The target is glycolipid transfer protein isoform X1 from Ceratosolen solmsi marchali, possibly a single domain of it.

Target sequence: MNLPMFPEPINGEISSKDFLTASRGVIRILDYCGKMFMPVKHNLQVNIDKIAKIFNLNRKNYSTLQKIIIEQKNEVESRTVIDALLWLGRGLHMIQLFFESIVNDFESGKGSEDLVACLNKSYELTLEPYHGYISQQLYGLLARMMPTRSQILQSIANGFYLLINSYISLLWIGRVHTTIWIFVKINHYRI

Starting minibinder sequence: SSEELKKKKRKMKKLEKLLLKLLDLISSLDDSDSEDSAEERRKRRRKIKKLFKEVDKEIKEMYG

Structure prediction before any mutation:
Amino acid sequence: MNLPMFPEPINGEISSKDFLTASRGVIRILDYCGKMFMPVKHNLQVNIDKIAKIFNLNRKNYSTLQKIIIEQKNEVESRTVIDALLWLGRGLHMIQLFFESIVNDFESGKGSEDLVACLNKSYELTLEPYHGYISQQLYGLLARMMPTRSQILQSIANGFYLLINSYISLLWIGRVHTTIWIFVKINHYRI
Amino acid sequence: SSEELKKKKRKMKKLEKLLLKLLDLISSLDDSDSEDSAEERRKRRRKIKKLFKEVDKEIKEMYG
């Protein structure tokens, strides 16, 4: 499986096309991670679609995420696309941290069968502060669906670990989220 | 067994439908621009509670 890389910023700006393409790649990876990720996968897809809709209205004018944020500032539905960018960034960041935690656990020699600790830490650092009570409670239910290490290794060919390890080496997702957050804040959107 | 696998797939499909409905309702809960009446918001919260209990039940049956 060939995964598109997240774009490096060029002059502090992130290609909209390449960002959307890479974000869709993450959704394909989540198909291998267990059904507990179905809500996250759904939310990522919804937000990708909202951003893609704006991007496709004028690909030149919306060629970077920063341009989308700036050019949407005075539009009637500006909040919709900004919220989509923020939530997409948060969701992608959670996935990055989860993959990093799994790989670190495997490489450290612990080899924990229970991956919920990795999941909890990733959630706490990314989505939890932005979730209301009901969403946090739902997360707790979904965490019980997390496959064990053995179940993941049995259900997925050798490529899963190599794929995740390869993807983690591209530590751009955290930077992408930070860039979005700062640029939204600089442009006086309410966060 | 083939029958147990089919039953498991059906329960998972049901759970997925419940989760999508629940997510949709949760996303609409904090819409400050909504023109919904107080009655409509109360009805939505009741639906959320009902679906949450159904999701909890399905997950407990499948995963413990």

All structures and changes in binding described here came from computation, and none was measured.

The first round combined S27→D in binder helix 1 with F52→L in helix 2. S27 had no lasting target contact, while F52 lay against target Q137, L138 and L141. The mutations boosted predicted affinity, and both entered the parent sequence. D27 hydrogen-bonded to target H42, and the smaller L52 kept contact with L138. A carboxylate is a good partner for histidine and may explain the gain, though neither mutation was tested alone.

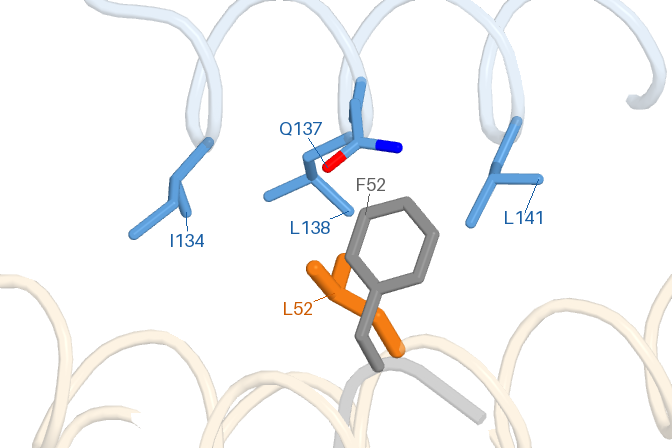
F52→L beside target I134, Q137, L138 and L141, with the old side chain gray, the new one orange and target residues blue. Dashes in these pictures mark polar contacts in a single prediction; the text follows the consensus of the predictions, so the two can differ.

Round two made S32→P in the binder's loop and M62→I in helix 2, where neither residue steadily touched the target. The variant roughly kept its predicted affinity, and the parent sequence stood. The new residues also stayed off the target, which probably explains the indifference.

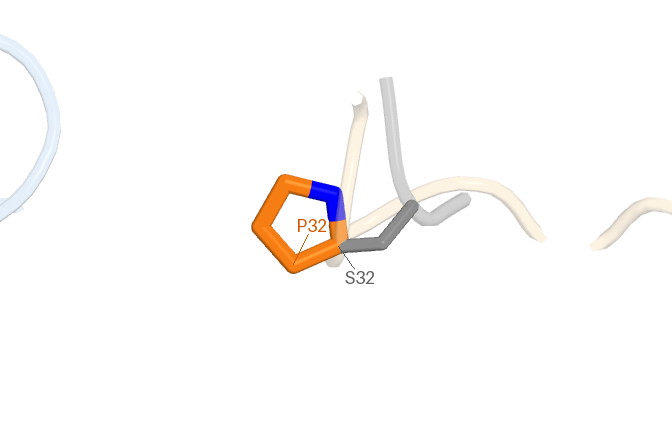
S32→P, with no target residue near enough to draw.

Round three paired L19→A with D56→T. In helix 1, L19 rested on target M38 and L142; in helix 2, D56 touched target L141 and formed a salt bridge with R144. The binder's predicted hold loosened sharply, and the pair was dropped. No reliable binding pose emerged. Alanine lacks leucine's hydrophobic reach and threonine lacks aspartate's charge, so either could have been responsible.

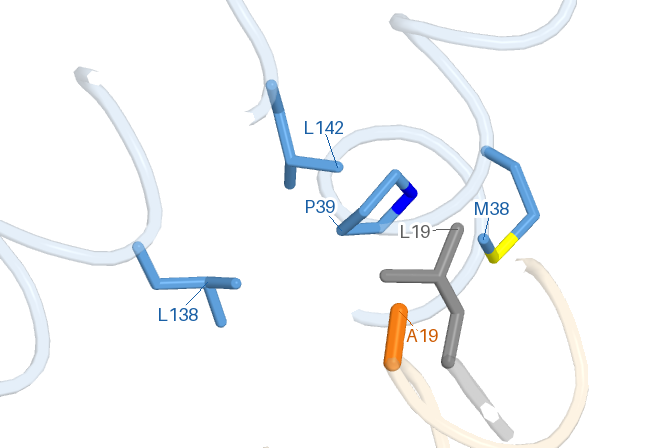
L19→A with target M38, P39, L138 and L142.

Round four logged E16→L, L23→I and I26→M, all in helix 1. E16 had touched target K35 and M38, forming a salt bridge with K35. L23 had met target P39 and H42, and I26 target I134. Predicted affinity worsened, and none was kept. L16 and I23 retained the same neighbors, and M26 additionally reached target S135 and L138, but the salt bridge was gone. Losing that charge pair plausibly outweighed the extra packing.

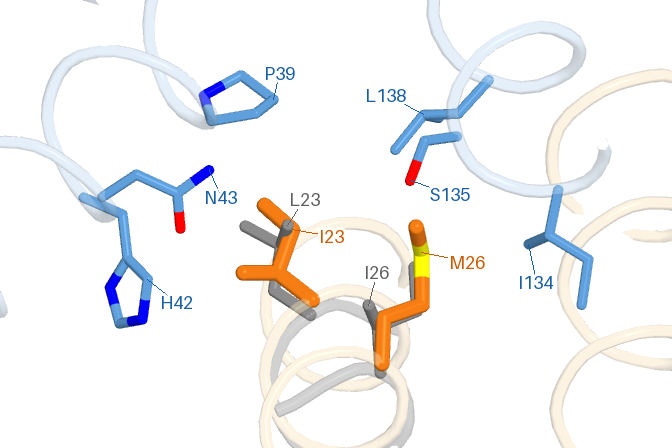
L23→I and I26→M with target P39, H42, N43, I134, S135 and L138.

Round five again replaced E16, the partner of target K35, combining E16→L with L20→I at a helix 1 position touching target M38. The mutations compromised predicted affinity and were discarded. L16 still met K35 and M38, and I20 still met M38. The missing salt bridge was common to both E16→L variants, which suggested that this position needs its negative charge.

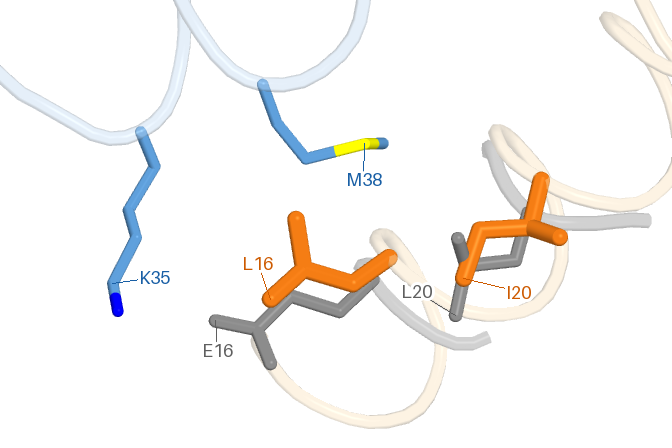
E16→L and L20→I with target K35 and M38.

Round six made K6→R, K9→I and L23→I in helix 1. The lysines had no persistent target contact, while L23 sat against target P39 and H42. The variant gained predicted affinity and became the parent sequence. R6 and I9 stayed clear of the target, but I23 added target M38 to its contacts. Its branched shape may fit this patch better, although the other mutations could have contributed. If it helped, its companions in round four masked the benefit.

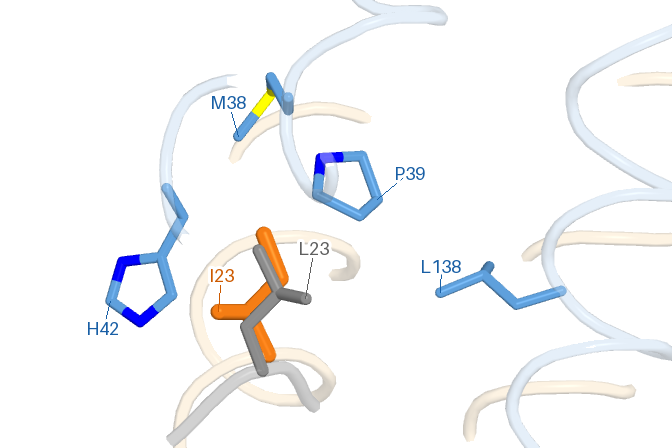
L23→I with target M38, P39, H42 and L138.

Round seven combined L22→W, D56→E and Y63→F. In helix 1, L22 only grazed target L138. In helix 2, D56 touched target L141 and paired with R144, and Y63 lay on target M145. The modelled hold loosened greatly, so the parent sequence was retained. The complex could not be placed with confidence. Tryptophan may have been too bulky, or the longer glutamate may have misaligned the salt bridge despite keeping its charge.

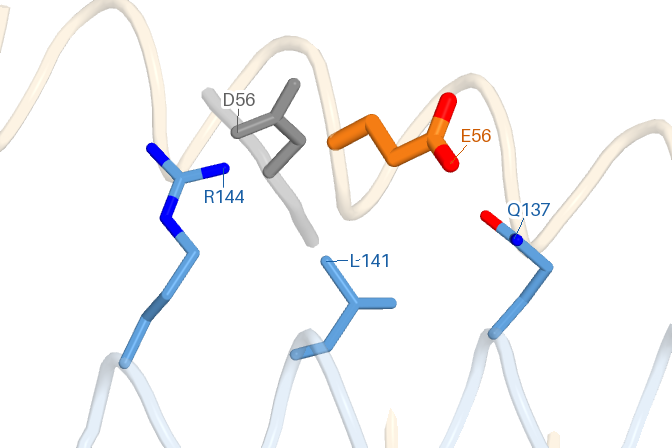
D56→E with target Q137, L141 and R144.

Round eight logged L52→I, V55→I and Y63→K along helix 2. In the current parent sequence, L52 contacted target Q137, L138 and L141, V55 met L141, and Y63 covered M145. Predicted affinity worsened severely, and the set was rejected. Without a trustworthy pose, the cause remained open. Lysine is a poor substitute for an aromatic ring against methionine, and the isoleucines may have fitted awkwardly around target L141.

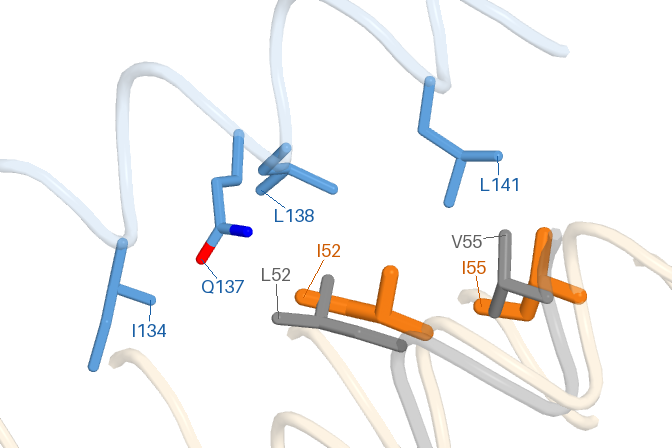
L52→I and V55→I with target I134, Q137, L138 and L141.

Round nine brought together L22→I, I26→L and L52→Q. L22 had brushed target L138, I26 had rested on I134, and L52 on Q137, L138 and L141. The mutations badly compromised predicted affinity and were not carried forward. No dependable pose was found. A polar amide against the target's leucines was a likely liability, though the helix 1 swaps may also have hurt.

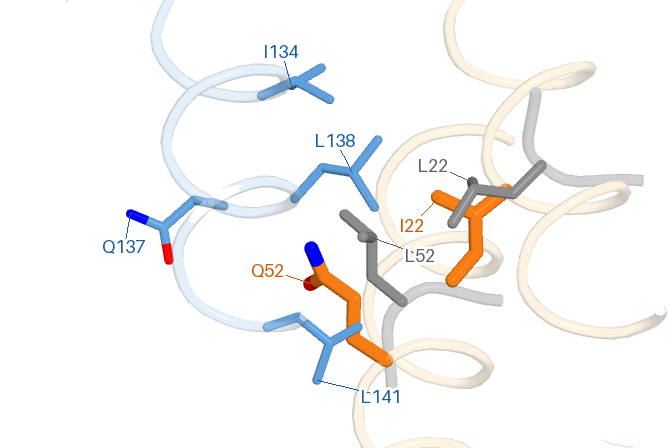
L52→Q and L22→I with target I134, Q137, L138 and L141.

Round ten made K8→Y in helix 1 with V55→L and K57→E in helix 2. Of the old residues, only V55 consistently touched the target, at L141. The variant lost predicted affinity and was set aside. L55 still met L141, while Y8 and E57 made no stable contact. Elsewhere, binder L19 picked up target K35, and binder I59 lost target L142. These small shifts did not clearly explain the decline.

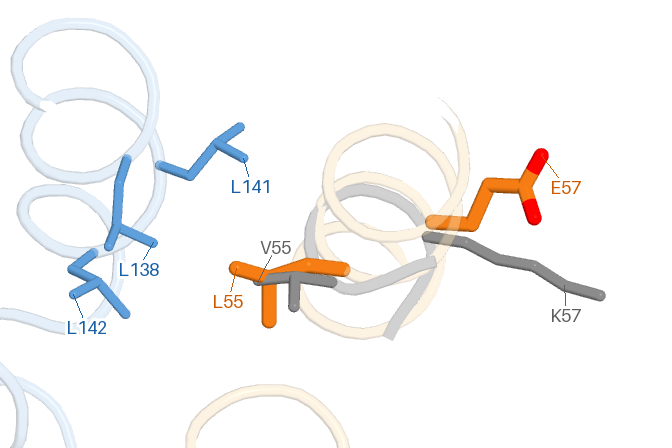
V55→L and K57→E with target L138, L141 and L142.

Round eleven paired K8→Y with K14→R, at helix 1 positions lacking steady target contact. The predicted hold loosened markedly, and neither was adopted. Both new residues stayed off the target, though binder E16 lost its packing against target K35. That hardly accounted for so large a drop. K8→Y had now appeared in two weaker variants, so an indirect effect was possible.

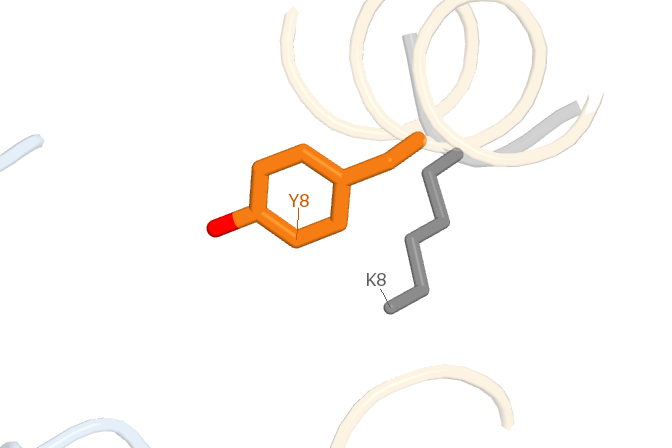
K8→Y, with no target residue within drawing range.

Round twelve logged I26→L and K49→F. I26 had leaned on target I134, while K49, in helix 2, had no regular partner on the target. Predicted affinity worsened greatly, leaving the parent sequence in place. F49 reached target Y133 and I134, but L26 only skimmed I134 and L138. Binder I23 also lost target M38, and binder I59 lost target L142. The new ring may have displaced the binder, or leucine may have seated less well than isoleucine.

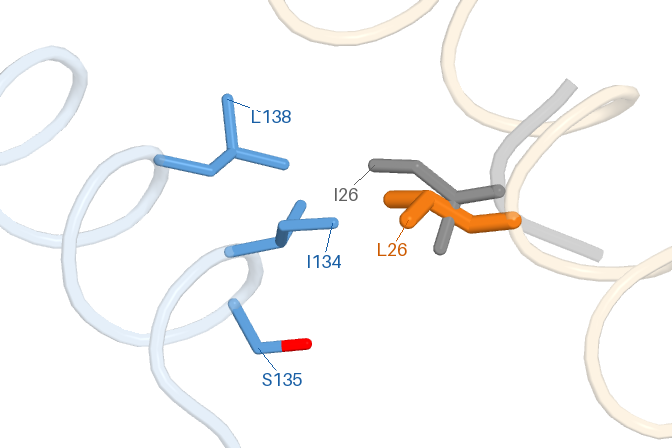
I26→L with target I134, S135 and L138.

Round thirteen combined L19→G, D27→N and I59→L. L19 had contacted target M38 and L142, and D27 had hydrogen-bonded to target H42. I59, in helix 2, had nestled among target L141, L142, R144 and M145. The mutations heavily compromised predicted affinity and were abandoned. No credible pose remained. Glycine removes the side chain and destabilizes helices, and the result echoed round three, which also shrank L19, but the other changes could share the blame.

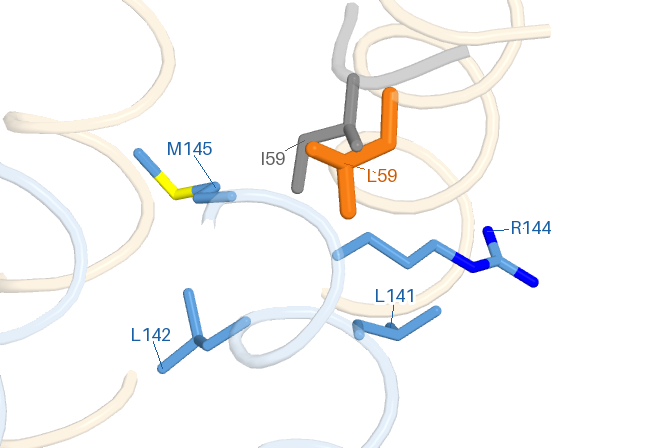
I59→L with target L141, L142, R144 and M145.

Round fourteen made V55→L and K60→T in helix 2. V55 had touched target L141, and K60 had pressed against the similarly charged target R144. The variant's predicted affinity stayed about level, and the parent sequence was unchanged. L55 kept L141, and T60 hydrogen-bonded to R144, while binder I59 lost target L142. Relief of charge repulsion may have offset poorer packing, or both effects may simply have been small.

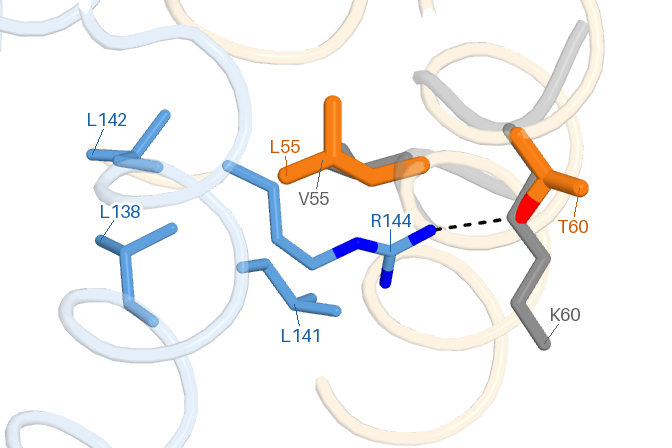
V55→L and K60→T with target L138, L141, L142 and R144.

Round fifteen paired L29→F in helix 1 with K49→F. L29 had only light contact with target I134, and K49 had nothing steady. The predicted hold loosened, and the pair was not kept. Both rings settled on target I134, with F49 also touching Y133. However, the binder lost the D27 hydrogen bond to target H42, the I23 contact with target M38 and the I59 contact with target L142. Those packing losses accompanied both K49→F variants, suggesting that bulk here shifted the binder.

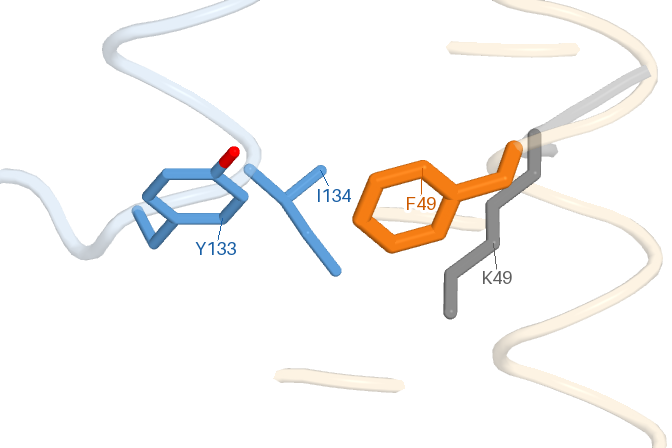
K49→F with target Y133 and I134.

The best design overall came from round six and carried K6→R, K9→I, L23→I, S27→D and F52→L. It was predicted to bind far better than the starting design, with a confidently modelled interface.

Final sequence: SSEELRKKIRKMKKLEKLLLKLIDLIDSLDDSDSEDSAEERRKRRRKIKKLLKEVDKEIKEMYG

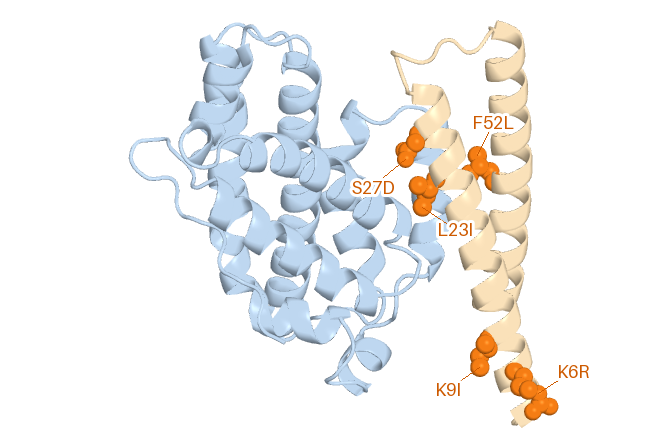
The final complex, with the target pale blue, the binder pale orange and side chains that differ from the start as orange spheres.

The predictions favor a binder whose two helices lay closely fitted hydrophobic side chains on the target's helical surface. On helix 1, that means a full-sized leucine at 19 against target M38 and L142, isoleucine at 23 against M38, P39 and H42, and isoleucine at 26 against I134. On helix 2, it means leucine at 52 against target Q137, L138 and L141, a small aliphatic residue at 55, isoleucine at 59 among L141, L142, R144 and M145, and tyrosine at 63 on M145. Binder M12, L15, L20 and I48 complete the packing, though only L20 among them was varied. Around it, the models favor acidic partners: binder E16 for target K35, D27 for H42 and D56 for R144.

They argue against removing those charges, shrinking position 19, placing polar residues at 52 or lysine at 63, and adding aromatic bulk at 49 or tyrosine at 8. Extra contacts did not guarantee better predicted binding, and even conservative swaps appeared in much weaker variants. Because every round changed several residues, each of these preferences remains an inference.